Side-chain changes in a minibinder against an archaeal TIGR04076 family protein

The target was a TIGR04076 family protein from Archaea.

Target sequence: MKTVRALPSINMREIELEIIESGCERHKVGDKYKYPEDTGKMCTWLIESSIPMIKVLRHGGVLPWTYKDTPYEKVINKDGLTTEFVRCPDPTEAGVVLKILGTDIKIPE

Starting binder sequence: GIRIRFYRFKNDGGRDIYAIWIENDDPDDPYDIFIFIWEDDDGNLVINIFIERRDRLYAFRFIFPRRRQ

Predicted complex (target, then binder):
Amino acid sequence: MKTVRALPSINMREIELEIIESGCERHKVGDKYKYPEDTGKMCTWLIESSIPMIKVLRHGGVLPWTYKDTPYEKVINKDGLTTEFVRCPDPTEAGVVLKILGTDIKIPE
Amino acid sequence: GIRIRFYRFKNDGGRDIYAIWIENDDPDDPYDIFIFIWEDDDGNLVINIFIERRDRLYAFRFIFPRRRQ
Repeated sequence: MKTVRALPSINMREIELEIIESGCERHKVGDKYKYPEDTGKMCTWLIESSIPMIKVLRHGGVLPWTYKDTPYEKVINKDGLTTEFVRCPDPTEAGVVLKILGTDIKIPE
Repeated sequence: GIRIRFYRFKNDGGRDIYAIWIENDDPDDPYDIFIFIWEDDDGNLVINIFIERRDRLYAFRFIFPRRRQ
């Protein structure tokens, strides 16, 4: 077993959510939501499935996979921006893809 | 109270990523624990644990190397 420790303190991010794929009427491509203020406007299944990644990004974390060479290729800590993508676990082809955009909260110098 | 939720995602290699969200919503000491379990490209089992408490995120990674056969 190998153990890798990471730093305990991380800069916060503001989180915006955007529907980038949808075959259903409930959420339309281009719809945007601010986390956490607008979560009551979203499908419960969609938001609940996204919370782990949303909260990791909101608190300054990242996950190591990048989706390179796909439409979901992530931006990680580039010009203060970090993205993540979550596909709604709805098994129908009307499934939704949510883009999670984290913008670094600037610290006054 | 404590709530526990389980998830399954796909990584960029098409492999399953399992996630567990442990939420304490007690207003006196709220916290979240997120556990991601997946297999890297070398076949190692990787467990990433994130603990969010009081607007801080603590991250730990445990890697279990694949033994040669």

All structures were predicted, and every outcome was computed from their interfaces rather than measured.

The first mutant, p.Phe60Glu, changed a residue in the binder's fifth strand that only grazed target Val4 and Arg5. Predicted recognition of the target was about the same, and the starting design remained the template. Glu60 lay against target Arg5. Elsewhere, binder Phe9 gained contact with target Ser49 and Val86, and binder Asn11 with target Tyr67, while binder Asp12 lost its hydrogen bond to the Tyr67 backbone. The ring at position 60 appeared dispensable.

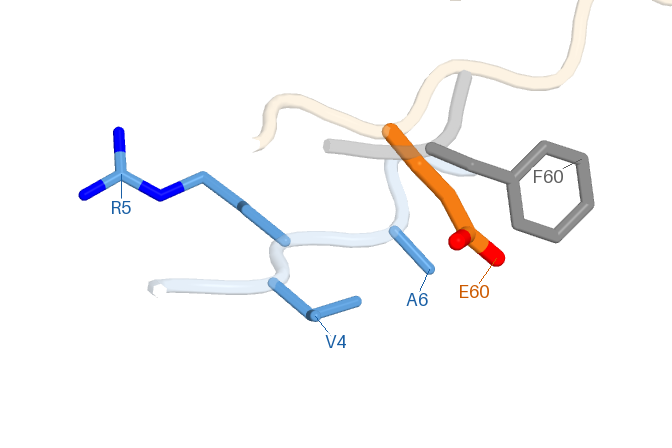
The p.Phe60Glu mutation, with the old side chain in gray, the new one in orange, and target Val4, Arg5 and Ala6 in blue. The close-ups each come from a single predicted structure, whose polar contacts are dashed; the description keeps to bonds found in a majority of the models.

The p.Phe36Trp mutation enlarged a third-strand ring that rested on target Pro52, Val56, Leu63 and Trp65. This mutant was predicted to underperform the template. It could not be placed reliably on the target, so its contacts were unknown, but the indole may have been too bulky for this hydrophobic patch.

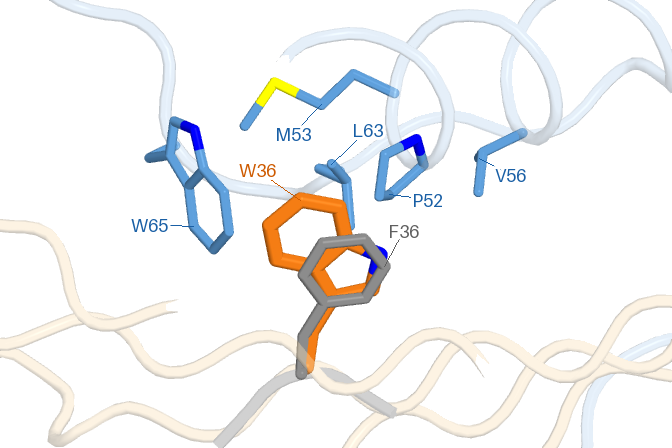
The p.Phe36Trp mutation beside target Pro52, Met53, Val56, Leu63 and Trp65.

In p.Asp16Tyr, an aromatic residue replaced a loop aspartate that had no persistent contact with the target. The computed binding verdict was unfavorable. No dependable complex emerged, and the contacts did not explain the loss. Aspartate often stabilizes turns, so the effect may have arisen within the binder.

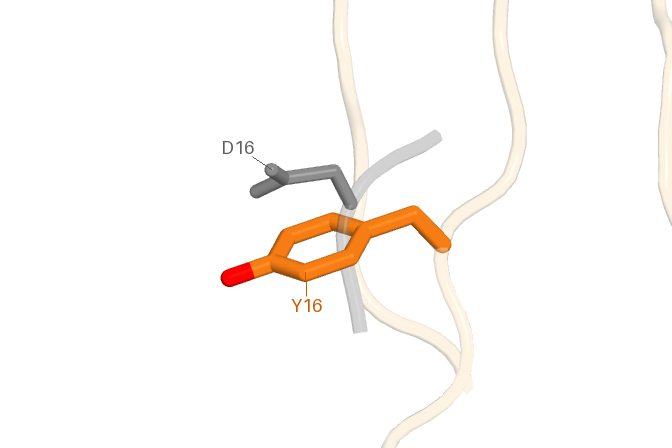
The p.Asp16Tyr mutation, with no target residue near enough to be drawn.

The p.Phe50Leu mutation removed a fourth-strand ring that touched target Val56 and Leu63. In this mutant, modelled recognition was poorer. Its binding mode was uncertain, although leucine plausibly lacked the reach and flat surface needed to cover those aliphatic side chains.

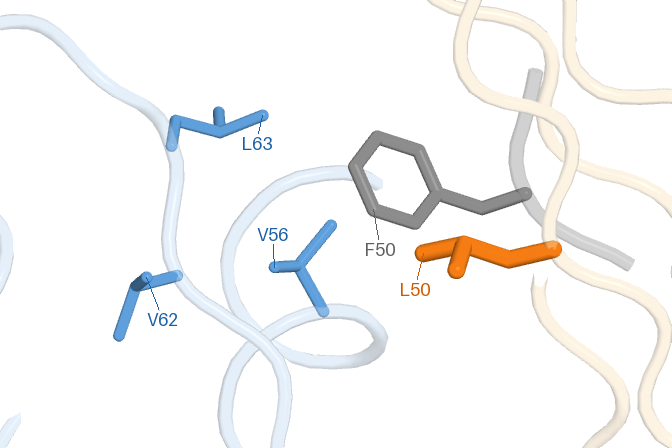
The p.Phe50Leu mutation near target Val56, Val62 and Leu63.

With p.Phe36Leu, a smaller, branched side chain replaced the ring facing target Pro52, Val56, Leu63 and Trp65. The mutant stood below the template in the predictions and had no well-defined position on the target. Since tryptophan had also fared worse, the patch seemed to select for the shape of phenylalanine as well as its hydrophobicity.

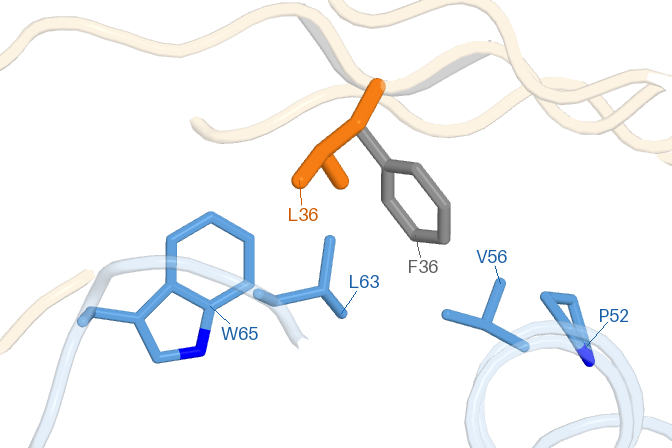
The p.Phe36Leu mutation beside target Pro52, Val56, Leu63 and Trp65.

On the same strand, p.Phe34Val shortened a residue that lay across target Pro52, Lys55 and Val56. The predicted verdict on binding was unfavorable, and the complex was too uncertain to interpret. Valine generally suits a strand, but it probably could not span this face of the target helix.

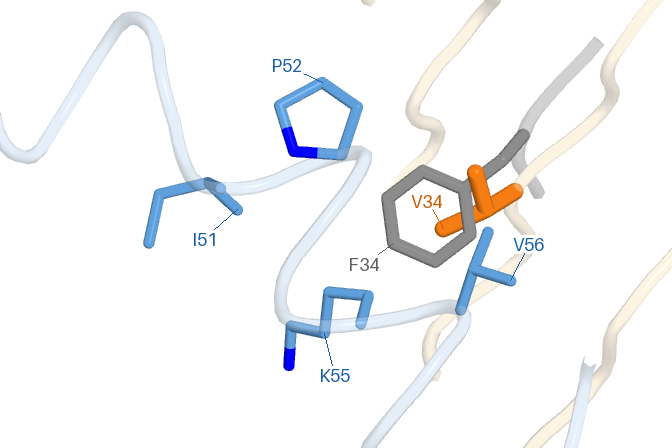
The p.Phe34Val mutation with target Ile51, Pro52, Lys55 and Val56.

The p.Asp12Gln mutation altered a loop residue that leaned on target Tyr67 and hydrogen-bonded to its backbone. Recognition of the target was predicted to be better, and this mutant became the template. Gln12 gave up the backbone bond but stayed against Tyr67, reached target Tyr72 and hydrogen-bonded to target Arg87. Binder Asn11 also met Tyr67, while binder Phe50 lost contact with target Leu63. The longer, neutral side chain probably bridged this aromatic and polar region more easily.

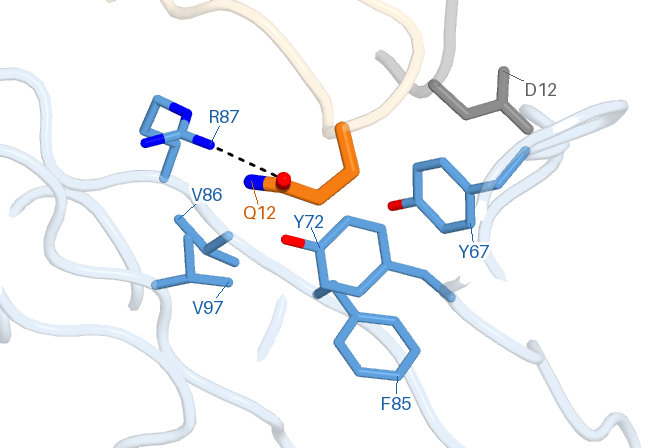
The p.Asp12Gln mutation among target Tyr67, Tyr72, Phe85, Val86, Arg87 and Val97.

On the Gln12 template, p.Ile17Gly deleted a second-strand side chain that touched target Trp65. The mutant was computed to underperform the template. Gly17 made no lasting target contact, although binder Phe50 regained target Leu63. Uncovering part of the tryptophan was the likely cost, and glycine may also have loosened the strand.

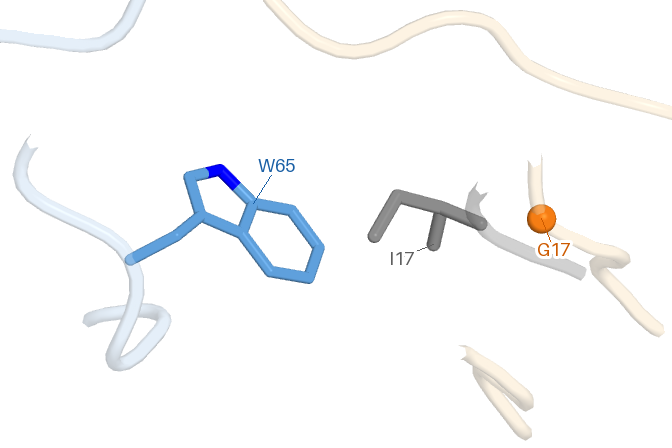
The p.Ile17Gly mutation beside target Trp65.

The p.Phe36Met mutation put a flexible chain in place of the ring, which in this template contacted target Pro52, Met53, Val56, Leu63 and Trp65. Here the modelled binding verdict was strongly unfavorable. No trustworthy arrangement of the two proteins was obtained. Methionine is similarly hydrophobic, but presumably could not supply the rigid, flat surface these residues gathered around.

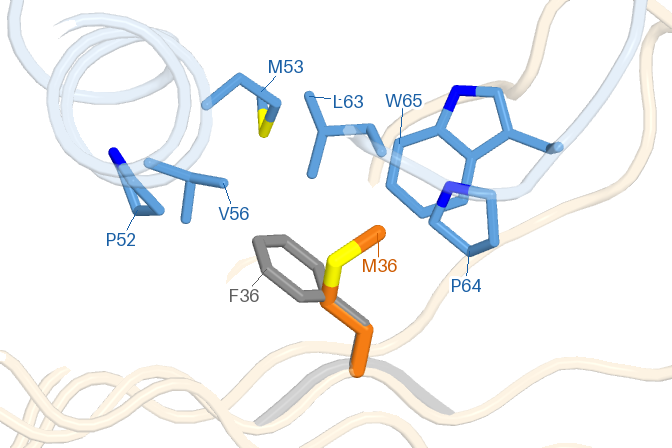
The p.Phe36Met mutation with target Pro52, Met53, Val56, Leu63, Pro64 and Trp65.

Further along the third strand, p.Trp38Phe reduced the aromatic group lying on target Pro64 and Trp65. Predicted recognition was poorer in this mutant. Phe38 kept both partners, but binder Asn48 lost its contact with Pro64, while binder Phe50 regained target Leu63. The broader indole probably covered this target loop more completely.

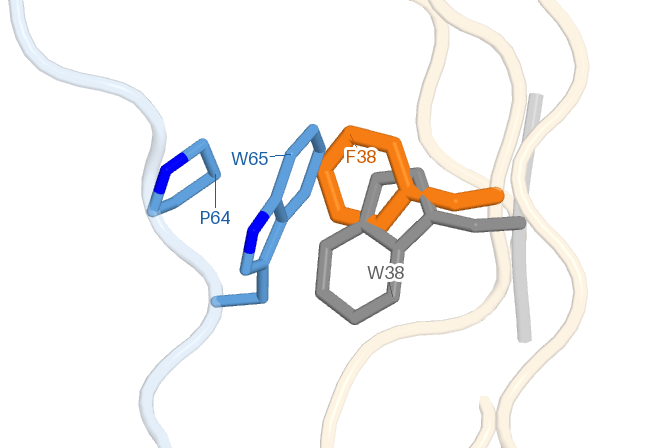
The p.Trp38Phe mutation against target Pro64 and Trp65.

The p.Asp32Glu mutation added a methylene group to the third-strand acid that formed a salt bridge with target Lys55. In predicted standing, the mutant fell far below the template. Its placement was unreliable, leaving the fate of the bridge unknown. Because the charge was unchanged, the result suggested that the position of the carboxylate mattered.

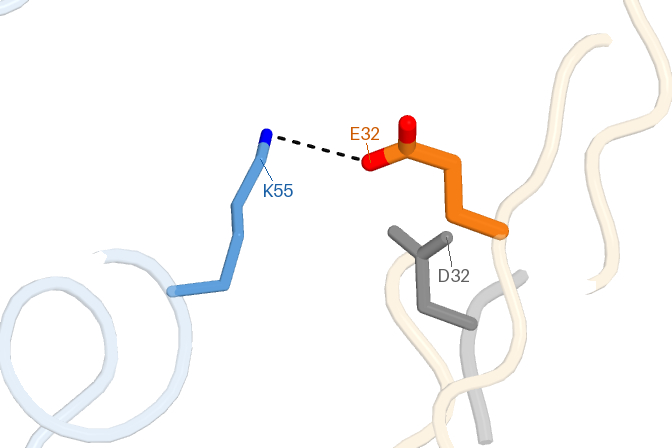
The p.Asp32Glu mutation beside target Lys55.

Next, p.Phe36Trp was tried on the Gln12 template, where the original ring met target Pro52, Met53, Val56, Leu63 and Trp65. The computed verdict on binding was strongly unfavorable, again without a credible complex. The changed loop had apparently made no room for an indole. Larger, smaller and more flexible replacements had all fared worse, consistent with a close fit around phenylalanine.

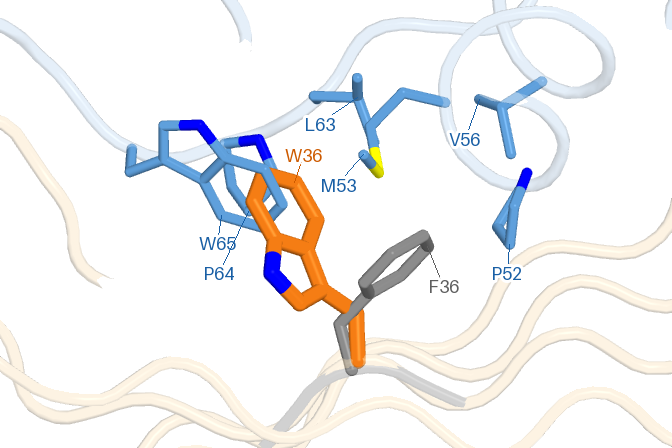
The p.Phe36Trp mutation with target Pro52, Met53, Val56, Leu63, Pro64 and Trp65.

In the first strand, p.Phe9Tyr added a hydroxyl to a ring that touched target Met53 and Trp65. Modelled recognition was better, and Tyr9 joined Gln12 in the template. The tyrosine hydrogen-bonded to the backbone of target Ser49 and lay against target Met53 and Val86, no longer against Trp65. Binder Phe50 recovered target Leu63 as well. The gain probably came from giving the ring a polar anchor while keeping it in hydrophobic contact.

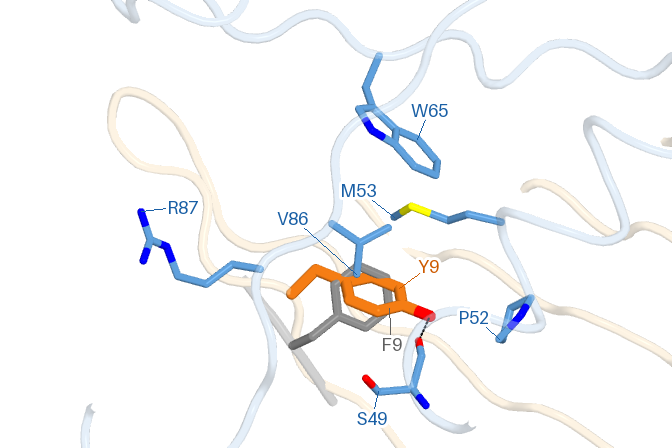
The p.Phe9Tyr mutation among target Ser49, Pro52, Met53, Trp65, Val86 and Arg87.

The p.Arg61Glu mutation reversed the charge of a fifth-strand residue whose backbone hydrogen-bonded to that of target Val4. The mutant was predicted to outperform the template, and Glu61 was carried forward with Tyr9 and Gln12. Glu61 itself only brushed target Thr3 and Pro64. A main-chain hydrogen bond appeared between binder Ile63 and target Met1, while one between binder Ala59 and target Ala6 disappeared. Altered pairing with the target's amino terminus may have helped, as might less positive charge in this arginine-rich part of the binder, but the contacts did not settle the cause.

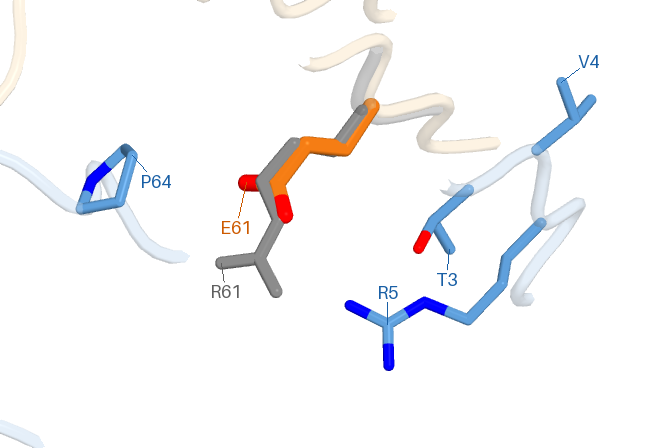
The p.Arg61Glu mutation near target Thr3, Val4, Arg5 and Pro64.

Also in the fifth strand, p.Leu57His placed a polar ring where leucine had rested on target Val56 and His59. The predicted binding verdict was strongly unfavorable. His57 left Val56, touched target Ile10, Met12 and His59, and hydrogen-bonded to the last of these. The binder shifted as a whole: its Tyr7 traded contact with target Ser49 for Ile51, its Trp21 traded target Pro52 for Lys55, its Asn11 reached target Trp65, and its Tyr9 lost the bond to Ser49. The new contacts apparently could not compensate for a disturbed fit along the target helix.

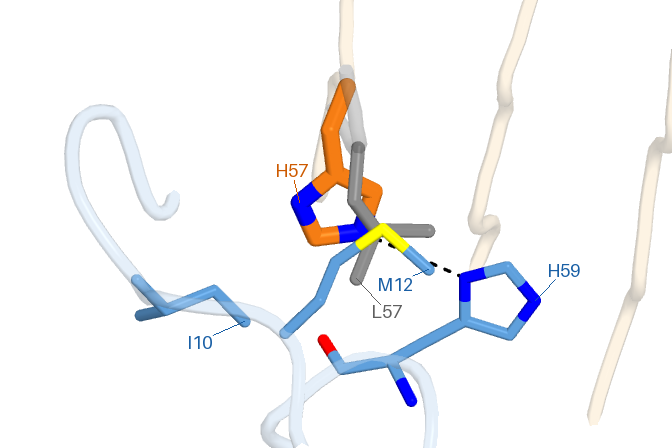
The p.Leu57His mutation with target Ile10, Met12 and His59.

The p.Gly13Tyr mutation introduced a large side chain at a loop position that lightly touched target Tyr67, Lys68 and Thr70. Computed recognition was far poorer. Tyr13 found no stable partner on the target. Glycine permits backbone angles that other residues resist, and the loop may have needed them to present the neighboring Gln12.

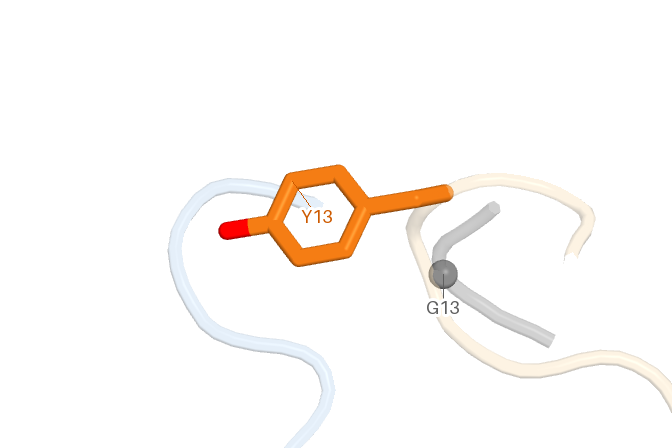
The p.Gly13Tyr mutation, with no target residue close enough to be shown.

The best design overall was p.Phe9Tyr/p.Asp12Gln/p.Arg61Glu. It was predicted to bind far better than the starting design, and its interface was modelled with confidence.

Final binder sequence: GIRIRFYRYKNQGGRDIYAIWIENDDPDDPYDIFIFIWEDDDGNLVINIFIERRDRLYAFEFIFPRRRQ

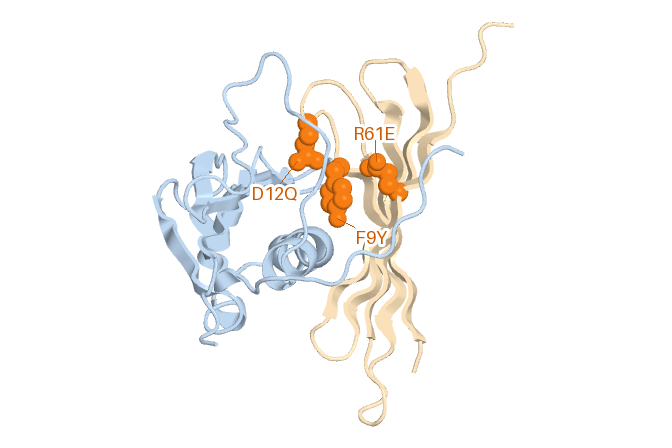
The whole final complex, with the target in pale blue, the binder in pale orange, and the side chains of p.Phe9Tyr/p.Asp12Gln/p.Arg61Glu as orange spheres.

The predictions favored a binder that laid an aromatic sheet over the target's helical residues from Glu48 to His59 and its loop from Leu63 to Trp65. At the center, binder position 36 called for phenylalanine, which in the final complex met target Pro52, Met53, Leu63 and Trp65. Around it, the preferred binder residues were Phe34 on target Pro52 and Lys55, Phe50 on Val56 and Leu63, Trp38 on Pro64 and Trp65, Ile17 on Trp65, and Leu57 on Val56 and His59. Binder Tyr7 and Trp21 also covered target Pro52, although neither was varied.

Among polar groups, the models favored a short acid at binder position 32 for target Lys55, and a tyrosine at 9 for the backbone of target Ser49. They preferred glutamine at binder position 12, which in the final complex hydrogen-bonded to target Tyr67 and the Phe85 backbone. Along the target's amino terminus, binder position 60 tolerated glutamate and position 61 favored it over arginine. The changes to avoid, by these predictions, were trimming the hydrophobic side chains of the central patch, replacing binder Phe36, lengthening Asp32, putting histidine at 57, and introducing tyrosine at loop positions 13 or 16.